Researcher: How does a nanobody hold a site where exposed hydrophobic side chains lie among charges of both signs? The target is the thiamine biosynthesis protein ThiS from Marinomonas piezotolerans.

Target sequence: MIRKLLQDHYSKPFSKEHAMQLSVNDELIQSEHNLLGDLIETVVPREQRVAVAVNQQIVPRSQWSKHVLKDNDRIDIFESIAGG

Starting nanobody: QVQLVESGGGLVQAGGSLRLSCAASGFTSNNLIMAWYRQAPGKEREWVAAINSRGDSTRYADSVKGRFTISRDNAKNTVYLQMNSLKPEDTAVYYCNVIDFESIQHYTQYWGQGTQVTVSA

A model of the two together, with the target as the first chain:
């Protein structure tokens, strides 16, 4: 599920002038978002229960709206129940 | 009352194997992500491996892919970490972690006390 949304949203990564490169679940993407909360809203279905780590450190949901992403951050999204 | 009890740590030579176990009790939800973290001396604690509630989705840190396997036995509510081809760099305290999703917007994390893994050259 998250992988499909990554592919649907970030399938055309050629425009890079204002984007940062991120690794999301081992897929490199170019993101215009600089806040973790905005990225998660784009790539995670609203009903999906997830935990998120940035550079191997869990970021609590209460901090997502304030967490500033950096170029080359590694983001791991853990789904509680995997999609089909 | 939630409890996490880790076991299986110890001293092993490089190239050897260990299997860590973490028995979880007191959970009323079946919507748990179970994971292992580690903290080496002088370093920040880092995520190592995670497994979803059904056991059909796993993720690993790059440094352990191909060597470590996370699994779970839902009948025993226990998560395991099979560590093969151990390297001195794997020396750390390994912590069991459970994320209990109470709702879409809220979850609680639980941590074990840790078990020491020491890999000698």
């Amino acid at each position: 599920m998250i992988r499909k949304l990554l592919q649907d949203h970030y399938s055309k990564p050629f425009s890079k002038e204002h984007a940062m490169q991120l690794s999301v679940n081992d897929e490199l993407i170019q993101s215009e978002h600089n806040l973790l909360g905005d990225l998660i809203e784009t790539v995670v279905p609203r009903e999906q229960r997830v935990a998120v780590a940035v550079n191997q450190q869990i970021v609590p949901r209460s901090q997502w709206s304030k967490h500033v992403l950096k170029d080359n951050d590694r983001i791991d999204i853990f789904e509680s129940i995997a999609g089909g | 009352q939630v409890q996490l009890v880790e076991s299986g740590g110890g001293l092993v030579q490089a190239g050897g194997s260990l299997r860590l176990s973490c028995a979880a009790s007191g959970f009323t939800s079946n919507n748990l992500i179970m994971a292992w973290y580690r903290q080496a001396p002088g370093k920040e604690r880092e995520w190592v491996a995670a497994i979803n509630s059904r056991g059909d989705s796993t993720r690993y840190a790059d440094s352990v892919k191909g060597r470590f396997t996370i699994s779970r036995d839902n009948a025993k509510n226990t998560v395991y970490l099979q560590m093969n081809s151990l390297k001195p760099e794997d020396t750390a305290v390994y912590y069991c972690n459970v994320i209990d999703f109470e709702s879409i917007q809220h979850y609680t994390q639980y941590w074990g006390q840790g078990t020491q893994v020491t890999v000698s050259a």

Modeller: It has to cover the nonpolar patches while giving nearby charges suitable partners. The structures here are computed, and every effect on binding is a judgment from a model's assessment of the interface, not a measurement. Numbering is sequential along each chain, with no antibody scheme. All mutations are in the binder, and each step is compared with the parent sequence, the best design so far.

Researcher: What does N31Y/N52K/E102Y/Y107E do?

Modeller: It is predicted to weaken binding. In the parent, N31 in CDR1 hydrogen-bonds to target S80 and rests against I81, while the other positions only graze the target. Tyrosine may be too bulky at 31, but the variant has no reliable pose to confirm that.

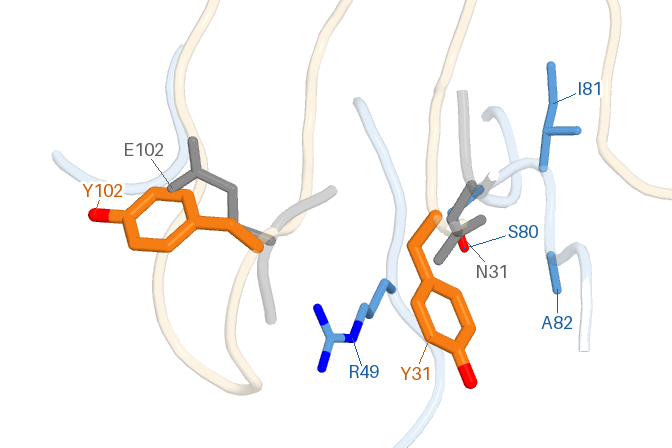
N31Y and E102Y near target R49, S80, I81 and A82, with old side chains gray, new ones orange and target residues blue. The close-ups each come from a single predicted structure, whose polar contacts are dashed; some don't hold up in repeat predictions, and the text doesn't count them.

Researcher: And I33W/S53F/R54L/R59S?

Modeller: This is expected to be a weaker binder. The parent's I33 lies against target F78, E79 and S80, its S53 hydrogen-bonds to S80, and its R59 forms salt bridges with target D26 and D76. Two enlargements and a lost charge could each matter, and the new pose is uncertain.

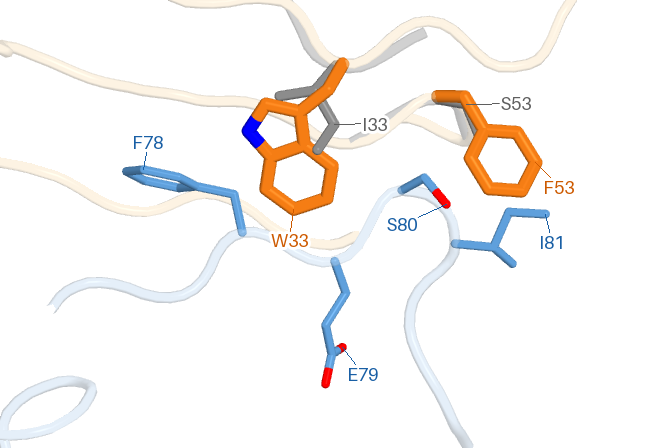
I33W and S53F near target F78 to I81, with the variant laid onto the parent's pose.

Researcher: What about N31S/R59K?

Modeller: Predicted binding is essentially unchanged, so the parent stays. S31 hydrogen-bonds to target R49 and S80. K59 in CDR2 lies against target I77 and F78 without arginine's salt bridges, and binder S53 loses its bonds to S80. Those particular bonds appear dispensable here.

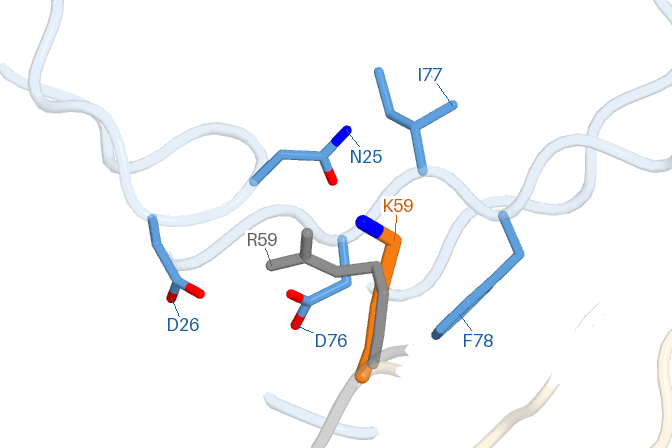
R59K beside target D26, D76, I77 and F78.

Researcher: How does S53F/F101Q fare?

Modeller: The calculation disfavors it, and no dependable pose emerges. The parent's F101 in CDR3 covers target R49, V50, A51 and S80. Polar glutamine may cover that patch poorly, or a ring replacing S53 may crowd target S80.

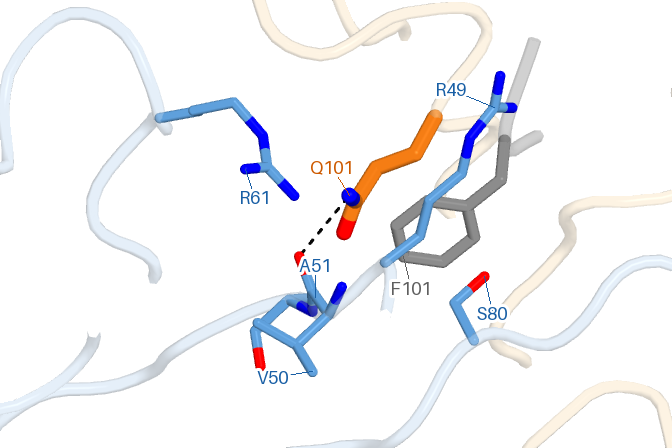
F101Q near target R49, V50, A51 and S80.

Researcher: What happens with N31R/R59P/S103N/Q109K?

Modeller: Predicted binding is reduced. Arginine at 31 could bring a like charge toward target R49, while proline at 59 cannot pair with target D26 or D76 and constrains the backbone. Binder S103 and Q109 have only marginal contacts to lose. With the pose unresolved, these remain inferences.

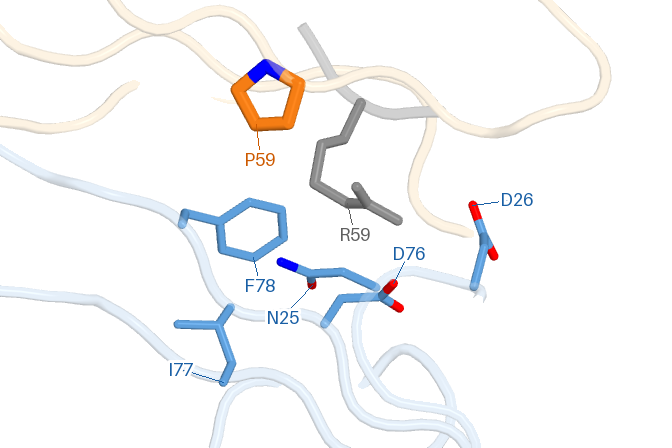
R59P near target N25, D26, D76 and F78.

Researcher: And R59L/Q105E?

Modeller: The pair is predicted to be damaging, with no trustworthy pose. The parent's Q105 only brushes target R61, which makes R59L the likelier cause. Unlike arginine or the tolerated lysine, leucine offers no positive charge to the region around target D26 and D76.

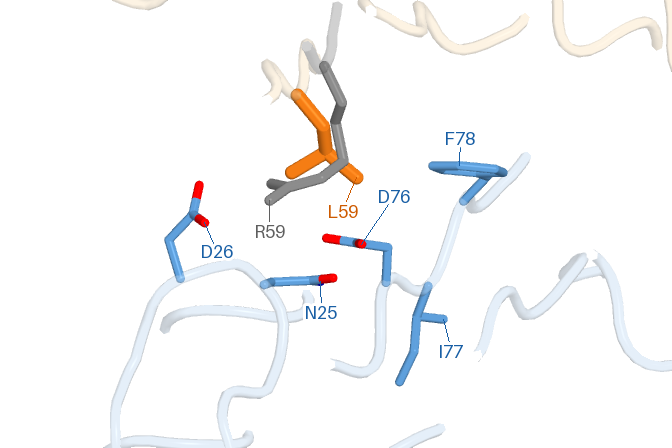
R59L near target D26, D76 and F78.

Researcher: What about I33H/S57W?

Modeller: A weaker binder is expected. Histidine puts a polar ring where isoleucine meets target F78, E79 and S80, and tryptophan adds bulk at a CDR2 position with no lasting contact. Either could disturb the fit, and the model cannot place the variant with confidence.

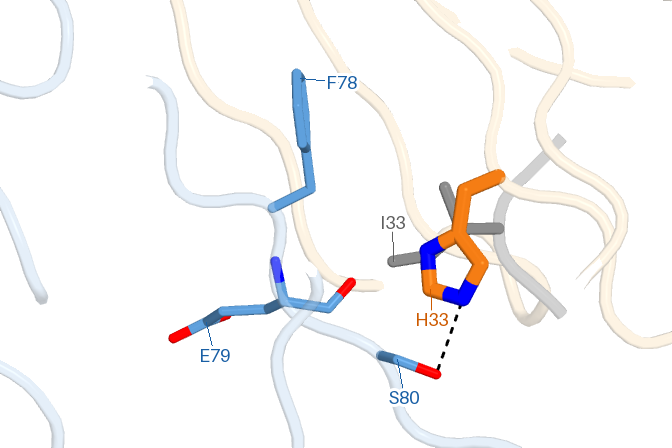
I33H beside target F78, E79 and S80.

Researcher: How about N31Q/N52T?

Modeller: It is predicted to be tolerated, without displacing the parent. Q31 keeps the hydrogen bond to target S80 and leans on A82 instead of I81. Position 52 remains peripheral, and binder S53 loses its backbone bond to S80. Position 31 seems to accept several neutral polar side chains.

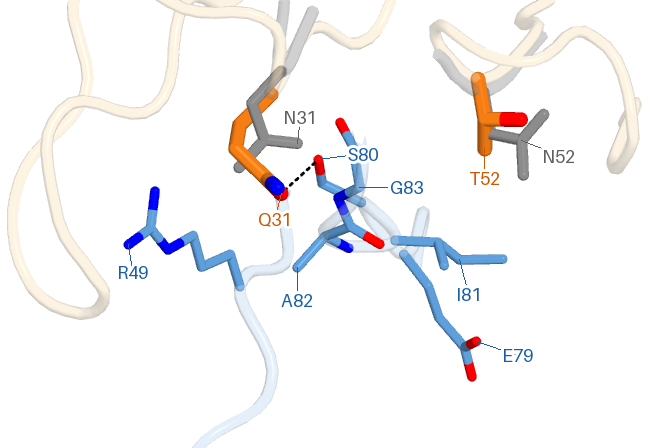
N31Q and N52T near target E79, S80, I81 and A82.

Researcher: What does N31D/A50F/I104P/Y107E do?

Modeller: It is predicted to strengthen binding and becomes the parent sequence. D31 keeps the hydrogen bond to target S80 and adds a salt bridge with R49. F50 in CDR2 reaches target I58 as well as F78, which alanine already touches. In CDR3, P104 preserves isoleucine's contacts with target E47, R49 and R61. Where tyrosine only skims the surface, E107 forms a salt bridge with target R61 and a hydrogen bond to its backbone.

Pairing both arginines and adding nonpolar coverage plausibly outweighs the lost hydrogen bonds from binder E46 and Y60. No single mutation can take the credit, and Y107E also appears in the disfavored first step.

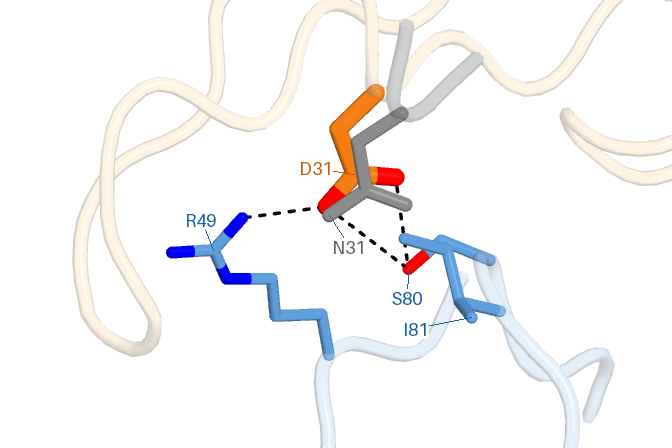
N31D beside target R49, S80 and I81.

Researcher: On that parent, what about R54F/F101D?

Modeller: Predicted binding is sharply reduced, and no convincing pose remains. Binder R54 hardly reaches target I81, whereas F101 covers R49, V50 and S80. Aspartate might seem a good partner for that arginine, but it gives up the ring's broad surface. Together with the F101Q variant, this suggests that 101 needs nonpolar bulk.

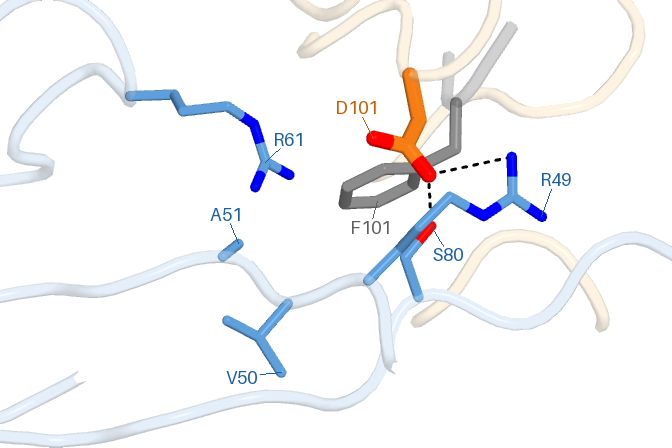
F101D near target R49, V50, A51 and S80.

Researcher: And M34L/Q105Y?

Modeller: The calculation favors the pair, and both mutations are carried forward. Neither new side chain holds a steady target contact, and glutamine's faint contacts with target R46 and R61 disappear. Binder I33 gains packing against target V50, A51 and E79, while P104 loses target R49 and E107 loses its bond to the R61 backbone. The benefit may be indirect, through how the loops sit.

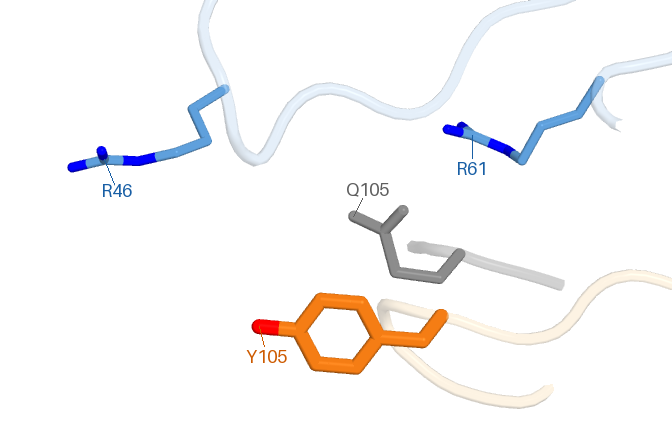
Q105Y near target R46 and R61.

Researcher: What about S29F/D100E?

Modeller: This is expected to be a stronger binder, and it becomes the parent. Neither position, in CDR1 or CDR3, steadily touches the target before or after. Binder P104 picks up packing on target E47 and R49 and a backbone hydrogen bond to R61. That hints at a better-seated CDR3, but direct contacts do not explain the gain.

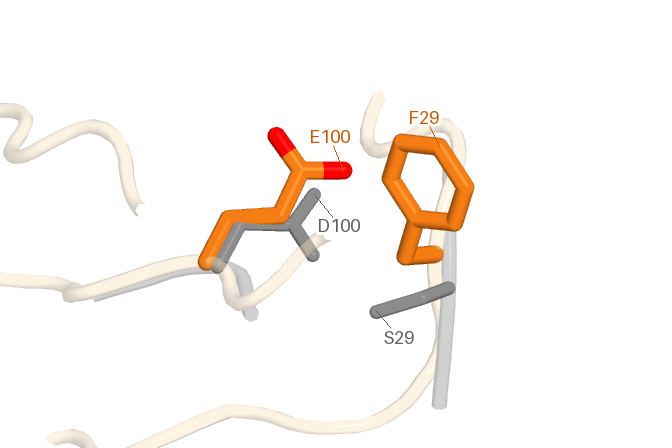
S29F and D100E, with no target residue close enough to be drawn.

Researcher: How does S57A/R59G fare?

Modeller: It is predicted to be severely damaging. The parent's S57 and R59 both lie against target F78, and R59 also touches N25 and forms salt bridges with D26 and D76. Neither replacement keeps a steady contact. Binder N52 also leaves F78 and F50 leaves target A51, so although W47 gains F78, much of CDR2 seems to let go.

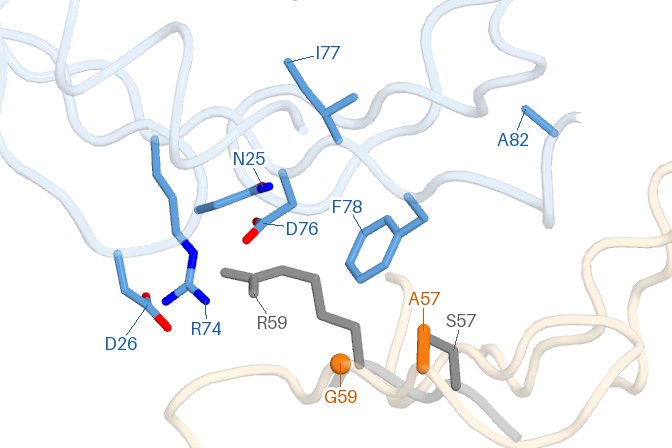
R59G and S57A near target N25, D26, D76 and F78.

Researcher: And F29S/D56S/E107Y/T108I?

Modeller: The calculation strongly disfavors it. Restoring tyrosine at 107 trades the salt bridge with target R61 for glancing contacts along V50 and I58 to R61. The other three positions have little or no contact. The lost charge pair is the most visible explanation, though F29S also undoes part of a favored step.

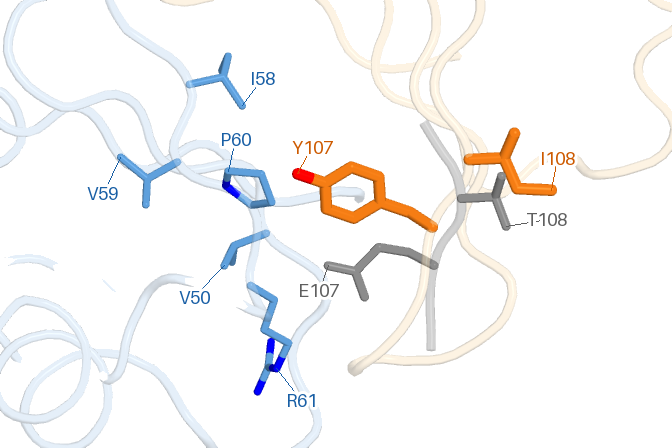
E107Y and T108I near target V50, I58, P60 and R61.

Researcher: What does D31G/L32F/D56E/T58P do?

Modeller: It is predicted to weaken binding greatly. G31 still bonds to target S80 through its backbone, but the salt bridge with R49 is gone. F32, E56 and P58 make no steady contacts, and binder I33 and F50 lose target V50 and A51, respectively. The missing charge may matter, as may glycine and proline reshaping the loops.

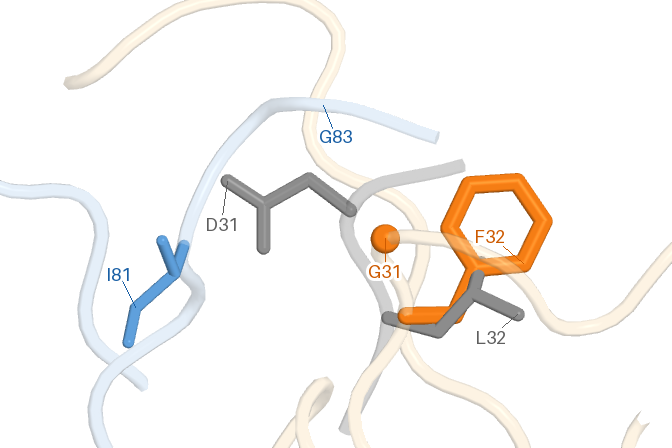
D31G and L32F near target I81 and G83, with the old binder laid onto the new pose.

Researcher: What about S53G/S57G/T58V/S103E?

Modeller: A much weaker binder is expected. Glycine at 57 loosens serine's packing on target F78, while the other three positions remain marginal. E103 forms no salt bridge with nearby target R49, and binder F101 and P104 lose target V50 and R49, respectively. Two glycines may make CDR2 too flexible, but the contacts only partly explain so large a drop.

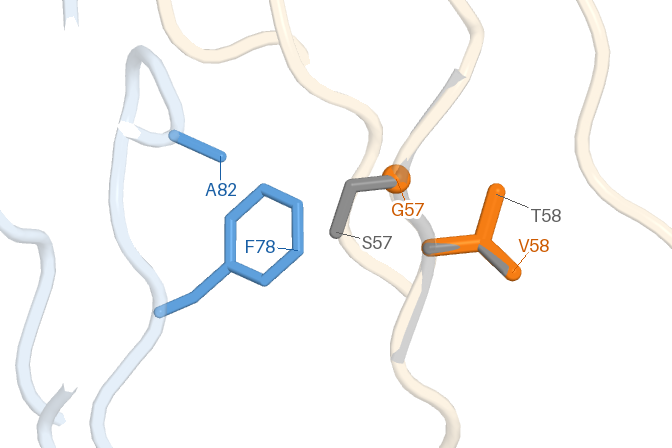
S57G and T58V near target F78 and A82.

Researcher: And D31S/F50A/D56E/R59M?

Modeller: Predicted binding is greatly reduced. S31 keeps the hydrogen bond to target S80 but loses the R49 salt bridge, and A50 keeps target F78 but loses A51. M59 preserves arginine's packing on target N25, D76 and F78 without its salt bridges, while 56 stays out of contact. Shape alone seems insufficient once charges are removed at both 31 and 59, although the smaller side chain at 50 may contribute.

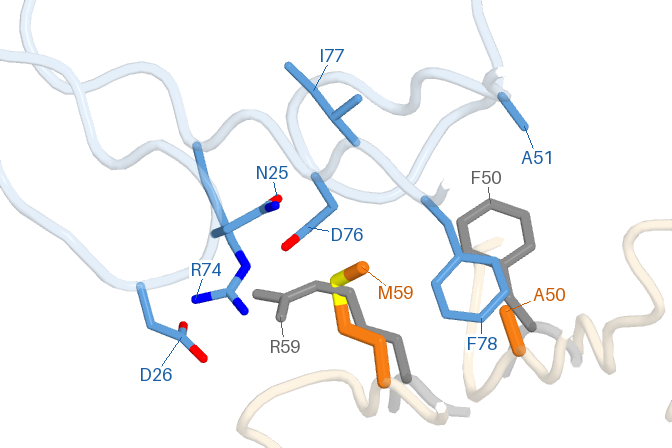
R59M and F50A near target D26, A51, D76 and F78.

Researcher: What happens with I33F/S103N?

Modeller: The pair is predicted to be highly damaging. F33 keeps isoleucine's contacts with target V50, A51, F78 and S80 and adds E79, while 103 still only grazes target R49. Despite some gains elsewhere, binder F50 loses target A51, N52 loses F78 and E44 loses Q57. The ring may displace its neighbors, which fits the disfavored tryptophan and histidine variants, though none changes 33 alone.

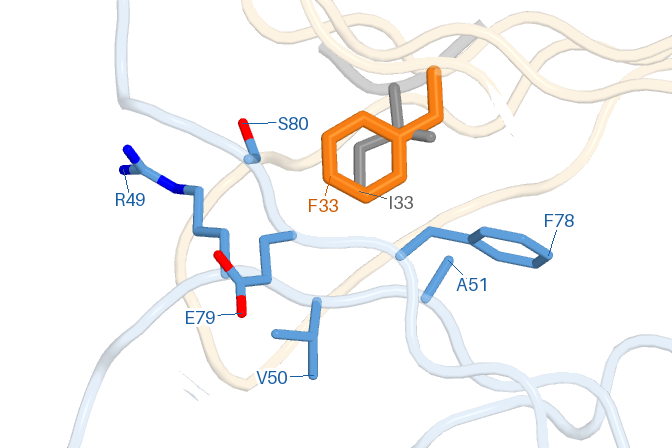
I33F against target V50, A51, F78, E79 and S80.

Researcher: Which design is best overall?

Modeller: The one carrying S29F/N31D/M34L/A50F/D100E/I104P/Q105Y/Y107E. It is expected to be a much stronger binder than the start, with moderate confidence in its modelled interface.

Final sequence: QVQLVESGGGLVQAGGSLRLSCAASGFTFNDLILAWYRQAPGKEREWVAFINSRGDSTRYADSVKGRFTISRDNAKNTVYLQMNSLKPEDTAVYYCNVIEFESPYHETQYWGQGTQVTVSA

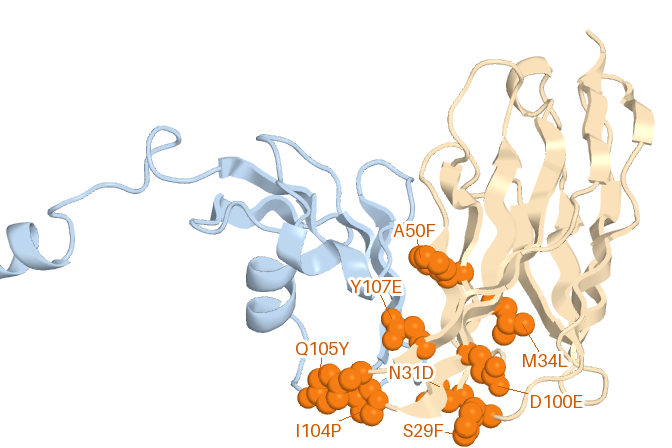
The final complex, with the target pale blue, the binder pale orange and side chains that differ from the start as orange spheres.

Researcher: So what does this target want from a binder?

Modeller: The predictions favor a nonpolar center over target V50, A51 and F78, supplied by a compact isoleucine at binder position 33 and phenylalanines at 50 and 101. Around it they favor matched charges: D31 for target R49, E107 for target R61, and arginine at 59 for target D26 and D76, with lysine tolerated in the starting background. Binder P104 sits against target E47 and R49. In the framework, W47 bonds through its backbone to target Q56, while D62 and K65 pair with target R74 and D26. Binder F29, L34, E100 and Y105 come from favored steps and may help by positioning the loops.

The calculations disfavor variants with rings at 33, phenylalanine at 53, polar replacements at 101, uncharged residues at 59, glycines in CDR2, or loss of the acids at 31 and 107. Because every step changes several residues, these are patterns across variants, and no single substitution is established on its own.